The target was a MerR family transcriptional regulator from Thermotogota, possibly a single domain of it: MEDRRKPSKEKASRPIPPDEANMPKFIISVAAKMLQLHPQTLRQYEKRGYVTPFRLGNLRLYSERDIHTINRIKELADEGIPTNGIDRILALERRIEELERLLEAYEIEIVSLKNRIRKEVPPLPVKIEVKSYEFQFYGESSKEEDEDTR

The starting design was a minibinder of 73 residues: DDDDLISAQELIRVLSIIAPEDEGFKQARKSLAEVNEEFSYKQAIELLEYYKKYLEAKGMDTDKAEEFIEALR

In silico complex, binder last:
């Protein structure tokens, strides 16, 4: 079914952090060469709103995020997804990135709060096992598949 | 003022002072080196504000970037 040898980027599951990826640093000729596109195509993508490079006078400075977005568009187009589908997918992927960043921030804050609680009160037993939520989701504890459960 | 302009070469020098060994700053300097253009102080400030955010995200010192931004205001 999938003959995809896994894109080589699958092994690098987390490239540059989003804040670092937003640095405008590539002029249009460099960005076009990196993307194997004509510069006019990049300008069309800007007009369509897919990327918003930083404007410095007559220069357009693209970021690594801009490069990634355009590569993603090319991948989706190669899969046969029509333009309005590509637009929706990109918007959802941006939302997922935002939520992932927020989750990382909360995880850091949770660790900080746990360290403060440990200093102020004795450790408490873990009250909730997140790993068991699958069984709760199915209700009867999946009793068909656990006939010999104790 | 309308006569307040900074050249691409002057911006390259500013970026070399702020974070000379940073790979993002190296790429930005390479990009600026390919043009022979002048920019308003307002445009340069906008760019440096982006670069300050980049430095903050990497946990790097932003004092020099802020000093240049204030000097252009």
């Amino acid at each position: 079914m999938e003959d995809r040898r896994k894109p080589s980027k699958e092994k690098a599951s987390r490239p540059i952090p989003p804040d670092e990826a937003n640095m405008p640093k590539f002029i249009i000729s460099v960005a076009a060469k990196m993307l194997q596109l004509h510069p006019q195509t990049l300008r069309q993508y800007e007009k369509r709103g897919y990327v918003t490079p930083f404007r410095l006078g007559n220069l357009r400075l693209y970021s690594e995020r801009d490069i990634h977005t355009i590569n993603r568009i090319k991948e989706l187009a190669d899969e046969g997804i029509p333009t309005n589908g590509i637009d929706r997918i990109l918007a959802l992927e941006r939302r997922i990135e935002e939520l992932e960043r927020l989750l990382e921030a909360y995880e850091i804050e949770i660790v900080s709060l746990k360290n403060r609680i440990r200093k102020e009160v004795p450790p408490l037993p873990v009250k909730i096992e997140v790993k068991s939520y699958e069984f709760q989701f199915y209700g009867e504890s999946s009793k068909e598949e656990d006939e010999d459960t104790r | 003022d309308d006569d307040d302009l900074i050249s691409a070469q002057e911006l390259i020098r500013v970026l070399s002072i702020i974070a000379p060994e940073d790979e993002g700053f190296k790429q930005a300097r390479k990009s600026l080196a390919e043009v022979n253009e002048e920019f308003s102080y307002k445009q340069a400030i906008e760019l440096l504000e982006y670069y300050k955010k980049y430095l903050e995200a990497k946990g790097m010192d932003t004092d020099k970037a802020e000093e240049f931004i204030e000097a252009l205001r």

The site combined a target loop, including Met23, Pro24, Lys25, Phe26 and Ile27, with strands bearing the hydrophobic Phe54, Leu56, Leu59 and Leu61. The binder's second helix lay along the loop, while its third helix spanned loop and strands. All structures and binding effects here were predicted by a model, and experiments might show something different. Each candidate was made from the best design so far, called the parent, and compared with it.

The first candidate had glycine in place of Ser31 and aspartate in place of Glu37, and its computed binding went down. In the parent, Ser31 hydrogen-bonded to the backbone of target Lys25, and Glu37 to that of target Asn58. Glycine has no hydroxyl and tends to loosen a helix, while aspartate has less reach than glutamate. Either could have mattered, but the candidate could not be placed reliably on the target.

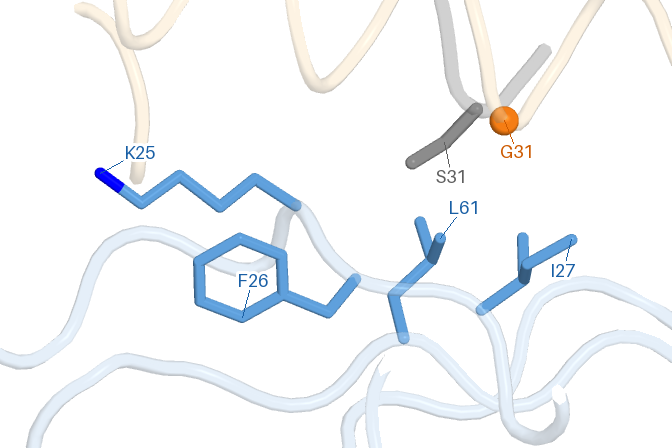
Glycine in place of binder Ser31 is shown near target Lys25, Phe26 and Ile27, with the old side chain gray, the new residue orange and the target's residues blue. Only one of the repeated predictions is pictured each time, with dashes for its possible hydrogen bonds; a bond that most other predictions lack is treated as absent in the text.

With tryptophan in place of Glu46 and glutamine in place of Tyr51, computed binding fell sharply. Glu46 had rested against target Phe54. Tyr51 had covered target Met23 and Pro24 and hydrogen-bonded to the Pro24 backbone. Glutamine can donate such a bond but lacks the ring, and tryptophan may have crowded Phe54. No dependable structure emerged to separate these explanations.

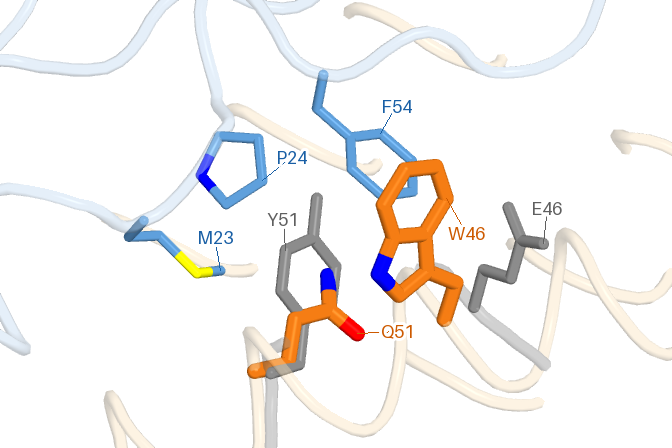
Glutamine in place of binder Tyr51 and tryptophan in place of Glu46 are shown with target Met23, Pro24 and Phe54.

Asparagine in place of Ser31, as the only mutation, was expected to give a much weaker binder. The serine's hydrogen bond to the backbone of target Lys25 could in principle be made by asparagine too, yet the candidate's position on the target became uncertain. This suggested that size and geometry mattered here as well as polarity.

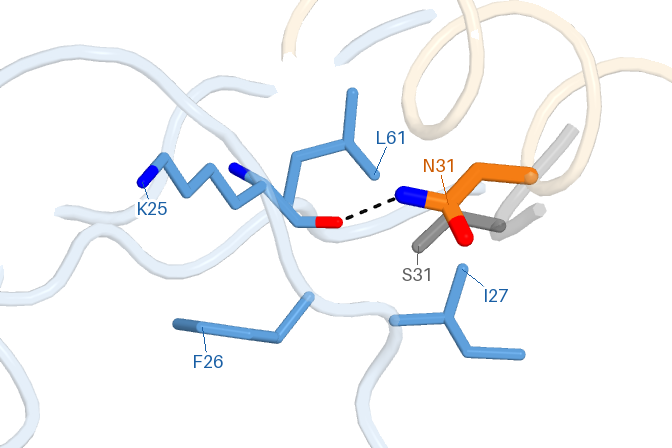
Asparagine in place of binder Ser31 is shown with target Lys25, Phe26, Ile27 and Leu61.

Tyrosine in place of Leu47, together with serine in place of Ala57, sent computed binding far down. Leu47 had sat against target Pro24 and Phe54, bridging loop and strand, and Ala57 had touched target Asp19. A larger ring with a polar tip may have fitted the leucine's hydrophobic space poorly, although the complex was too uncertain to show this and the serine may have contributed.

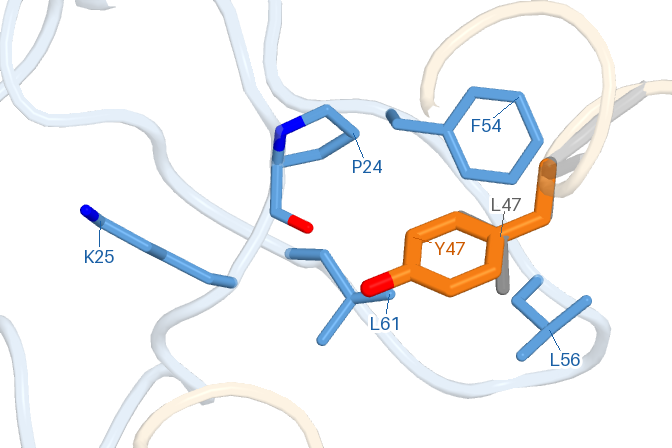
Tyrosine in place of binder Leu47 is laid onto the parent's pose among target Pro24, Phe54, Leu56 and Leu61.

Computed binding went down with asparagine in place of Lys58. This lysine, on the third helix, had lain against target Glu20, which the asparagine only grazed. A long, positively charged side chain probably suited the acidic neighbor better than a short, neutral one.

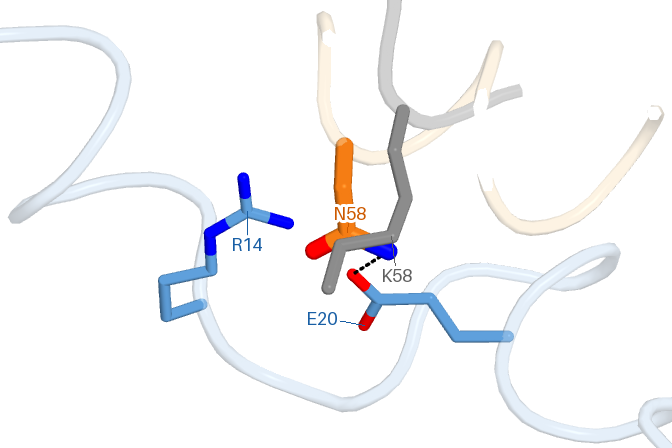
Asparagine in place of binder Lys58 is shown with target Arg14 and Glu20.

A candidate with alanine in place of Leu32 and valine in place of Lys58 was expected to be a weaker binder. Valine, also short and uncharged, lost the contact with target Glu20. Leu32 had brushed target Leu56, whereas the alanine brushed target Val30, and the binder as a whole sat differently. The loss could not be assigned to either mutation alone.

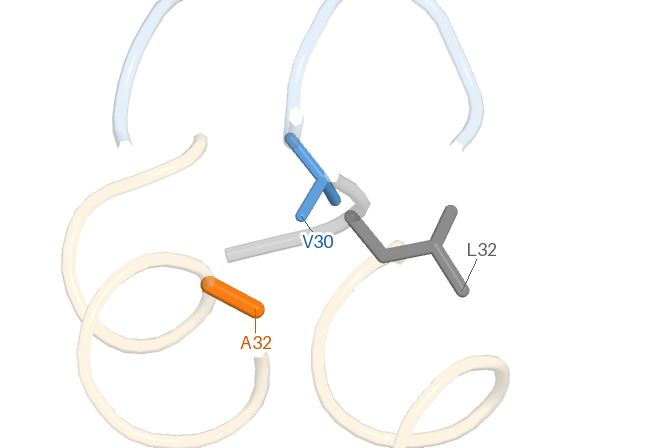
Alanine in place of binder Leu32 is shown near target Val30, with the parent laid onto the candidate's pose.

With glutamate in place of Lys30, computed binding went up. Neither residue at this position on the second helix made lasting contact with the target, but its neighbors changed. Binder Gln27 gained a hydrogen bond to target Lys25, Ala28 settled against the same lysine, and Val35 met target Ile27 as Glu34 left it. Reversing the charge may have adjusted how the helix lay along the loop, though the contacts did not reveal how. This candidate became the parent.

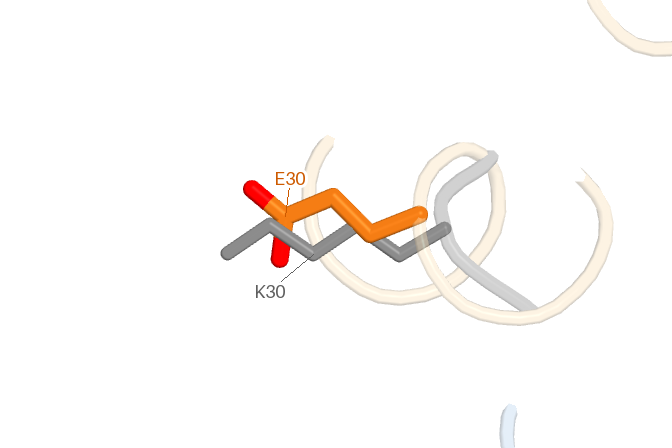
Glutamate in place of binder Lys30 is shown with the earlier binder laid onto the candidate's pose and no target residue near enough to draw.

Tyrosine in place of Glu37 lowered computed binding. In the new parent, this loop glutamate leaned on target Leu59, while the tyrosine made only a glancing contact with target Asn58. An aromatic ring can pair well with leucine, but here it apparently did not lie where it could do so.

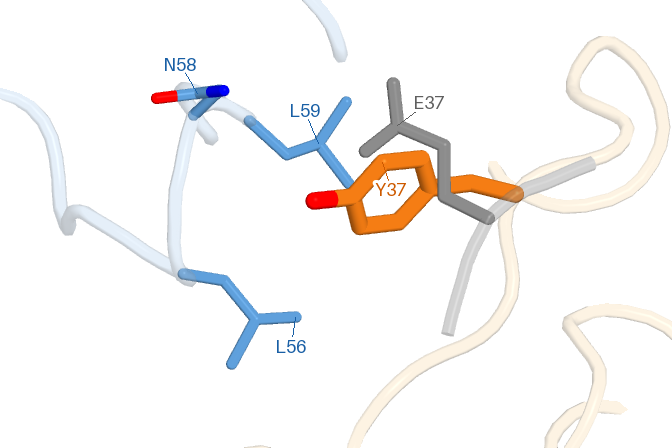
Tyrosine in place of binder Glu37 is shown with target Leu56, Asn58 and Leu59.

A much weaker binder was expected from glutamine in place of Asp22. This loop position had no consistent contact with the target before or after. The losses appeared along the binder's third helix, where Glu46, Ala57 and Lys58 parted from target Phe54, Asp19 and Glu20, respectively. Aspartate often stabilizes the start of a helix, so it may have supported the binder's own shape, but the contacts left the cause open.

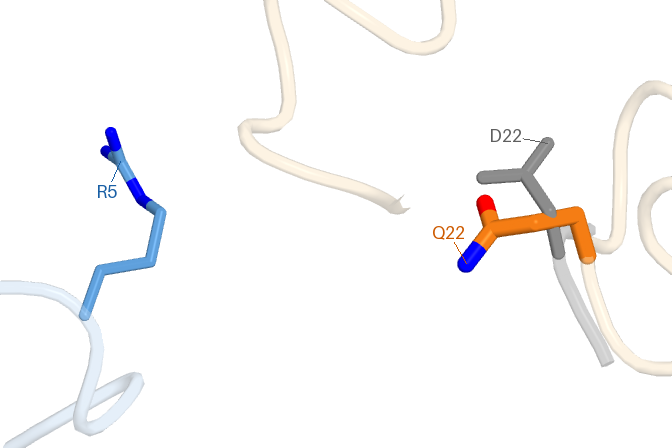
Glutamine in place of binder Asp22 is shown with target Arg5.

Alanine in place of Gln43 and tryptophan in place of Tyr50 together raised computed binding. Gln43 had only skimmed target Leu56 and Gly57, whereas alanine fitted against Leu56. Tryptophan kept the tyrosine's contacts with target Pro24 and Phe54 and extended to Pro18, Asn22 and Met23. The broader ring and the close-fitting methyl group plausibly outweighed the contacts lost by binder Glu37, Glu46 and Ala57, though their separate shares were unknown. Both mutations joined Glu30 in the new parent.

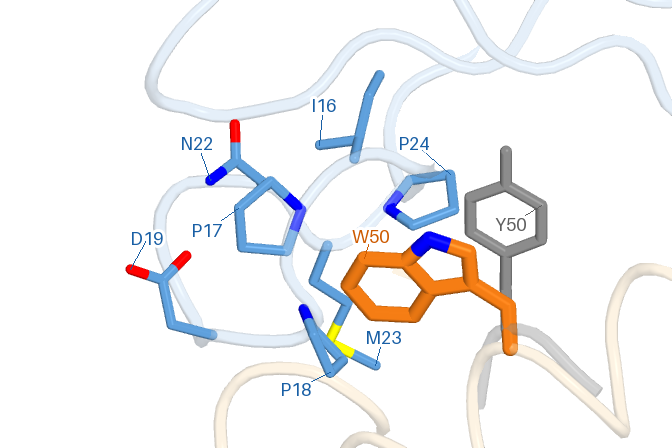
Tryptophan in place of binder Tyr50 is shown with target Pro18, Asn22, Met23 and Pro24.

Computed binding dropped steeply with proline in place of Glu23 and asparagine in place of Ser31. Binder position 23 remained at the fringe of target Glu20. In this parent, Ser31 hydrogen-bonded to the backbones of both target Lys25 and Ile27 and touched Phe26. Asparagine kept the bond to Lys25 and pressed against Lys25 and Phe26, but lost the bond to Ile27. That loss was a likely cost, to which the proline may have added.

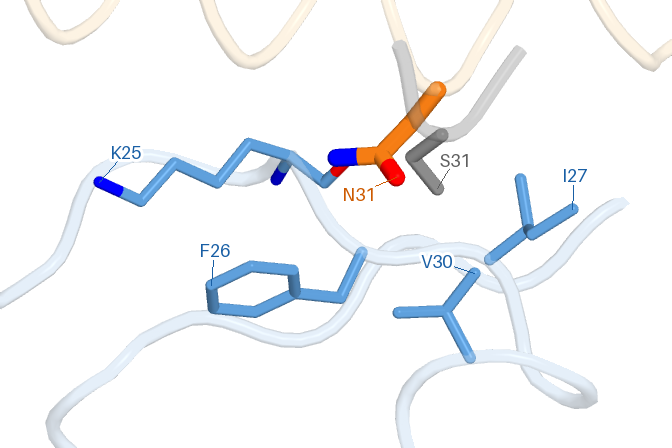
Asparagine in place of binder Ser31 is shown with target Lys25, Phe26, Ile27 and Val30.

The candidate carrying leucine in place of Ala28 and glutamate in place of Ala43 was expected to bind more weakly. Leucine kept the contact with target Lys25 and reached Leu61, but glutamate, like the earlier glutamine, scarcely met target Leu56 and Gly57. Target Ile27 exchanged binder Val35 for packing with Ser31 and Glu34, and binder Tyr54 left target Asp19. A long polar residue may have suited Leu56 poorly, or the leucine may have displaced the second helix.

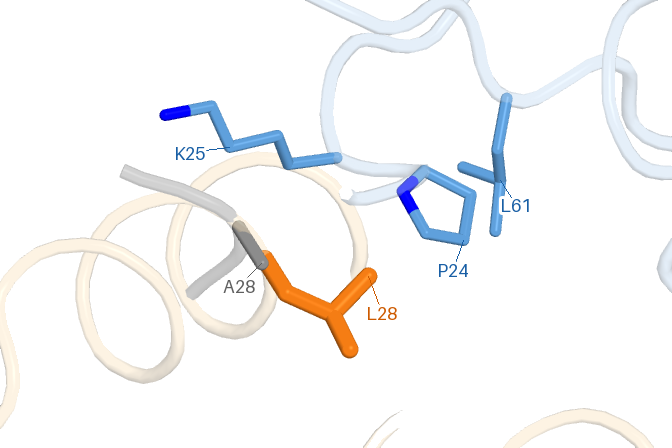
Leucine in place of binder Ala28 is shown with target Pro24, Lys25 and Leu61.

Proline in place of Glu23 and lysine in place of Glu46 left computed binding about level. Before and after, these positions made only marginal contact with target Glu20 and Phe54, respectively, which probably explained their tolerance. Proline is also more easily accepted near the start of a helix. Its harmlessness here pointed toward Asn31 as the main liability in the earlier pairing.

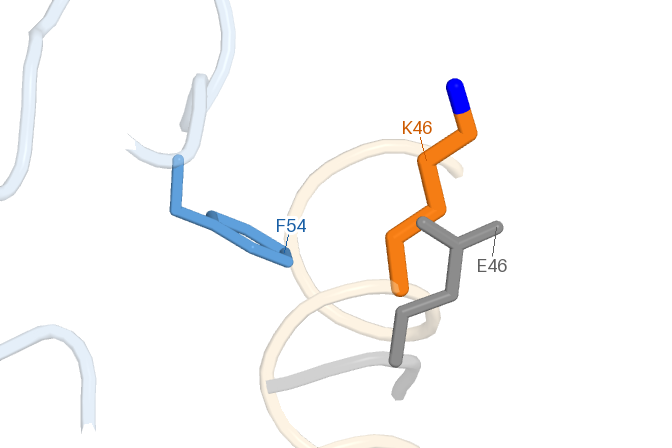
Lysine in place of binder Glu46 is shown with target Phe54.

With tryptophan in place of Ala28 and tyrosine in place of Lys53, a far weaker binder was expected. Ala28 had nestled against target Lys25, and Lys53 had lain along target Pro18. The candidate had no trustworthy bound arrangement. Too much bulk at position 28 would fit both this result and the one with leucine, but neither mutation was tested alone.

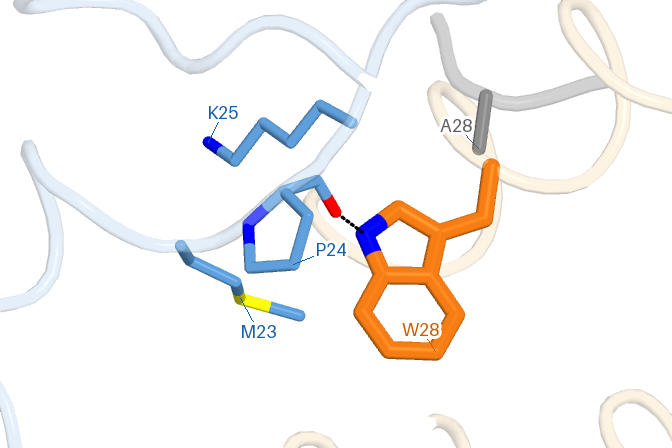
Tryptophan in place of binder Ala28 is shown with target Met23, Pro24 and Lys25.

Methionine in place of Gln27 and valine in place of Ser31 brought a large fall in computed binding. Gln27 had hydrogen-bonded to target Lys25 and lain against Lys25 and Phe26, beside the backbone bonds made by Ser31. The candidate could not be positioned with confidence, perhaps because neither nonpolar side chain could replace those bonds.

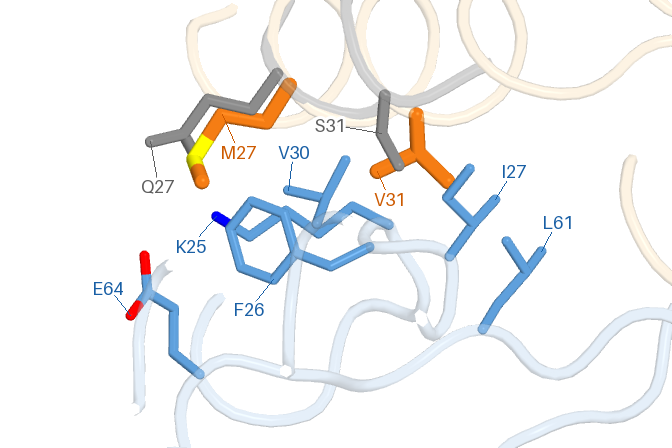
Valine in place of binder Ser31 and methionine in place of Gln27 are laid onto the parent's pose near target Lys25, Phe26 and Ile27.

Computed binding went far down with leucine in place of Phe39 and proline in place of Tyr51. From a binder strand, Phe39 had covered target Leu56 and Leu59, and leucine offered less surface for this. Proline removed the ring and hydroxyl that had engaged target Met23 and Pro24, and may also have distorted the third helix. Without a reliable complex, these remained inferences.

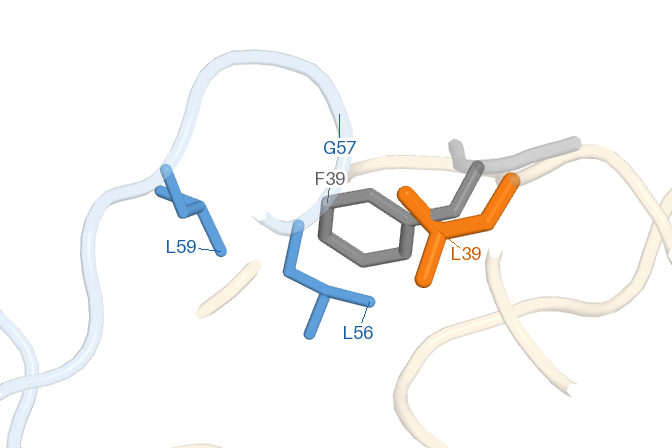
Leucine in place of binder Phe39 is shown with target Leu56, Gly57 and Leu59.

Asparagine in place of Ser31, now made alone in the parent containing Trp50, lowered computed binding. It again bonded to the backbone of target Lys25 but not Ile27. Although it touched target Lys25, Phe26 and Val30, binder Gln27 lost its contact with Phe26. The added surface apparently did not compensate for the serine's closer fit to the backbone.

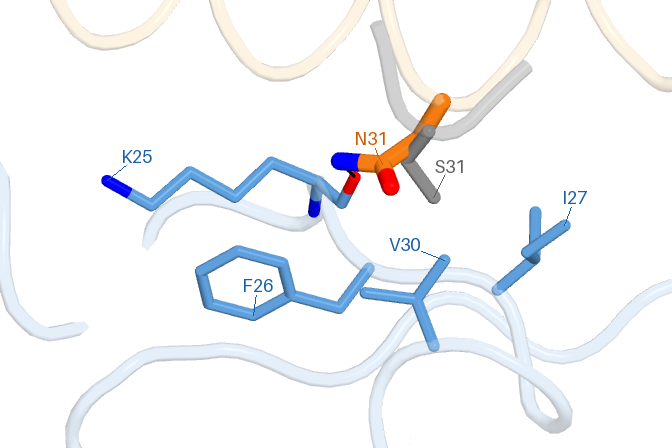
Asparagine in place of binder Ser31 is shown beside target Lys25, Phe26, Ile27 and Val30.

The best design overall carried glutamate in place of Lys30, alanine in place of Gln43 and tryptophan in place of Tyr50. It was expected to be a much stronger binder than the starting design, and its interface was predicted with confidence.

Its sequence was: DDDDLISAQELIRVLSIIAPEDEGFKQARESLAEVNEEFSYKAAIELLEWYKKYLEAKGMDTDKAEEFIEALR

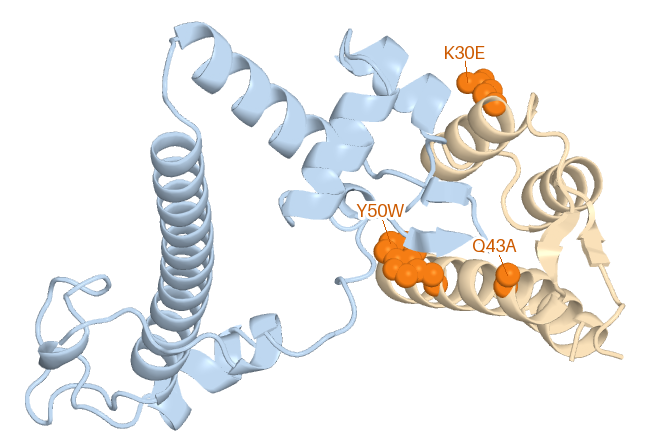
The whole final complex is shown with the target pale blue, the binder pale orange and the side chains of binder Glu30, Ala43 and Trp50 as orange spheres.

The predictions favored a binder that met the target loop with hydrogen bonds and covered the neighboring hydrophobic surface. On the second helix, the clearest preference was for serine at position 31, small and able to bond to the backbones of target Lys25 and Ile27. Paired mutations suggested keeping a polar Gln27 and a small Ala28 beside it. On the third helix, aromatic Trp50, Tyr51 and Tyr54 covered the loop around target Met23, while Leu47 and Ala43, with Phe39 from the strand, supplied nonpolar surface for the target's strands. Support for these residues came from contacts and paired mutations, so their individual importance was less certain. Single mutations favored lysine at 58, facing target Glu20, and acidic residues at 22, 30 and 37, even where they did not touch the target.

The changes to avoid, by these predictions, were replacing Ser31 or Tyr51, shortening Lys58 and, more tentatively, adding bulk at 28 or 47 or a long polar side chain at 43. Binder positions 23 and 46, at the edge of the interface, appeared to leave room for variation.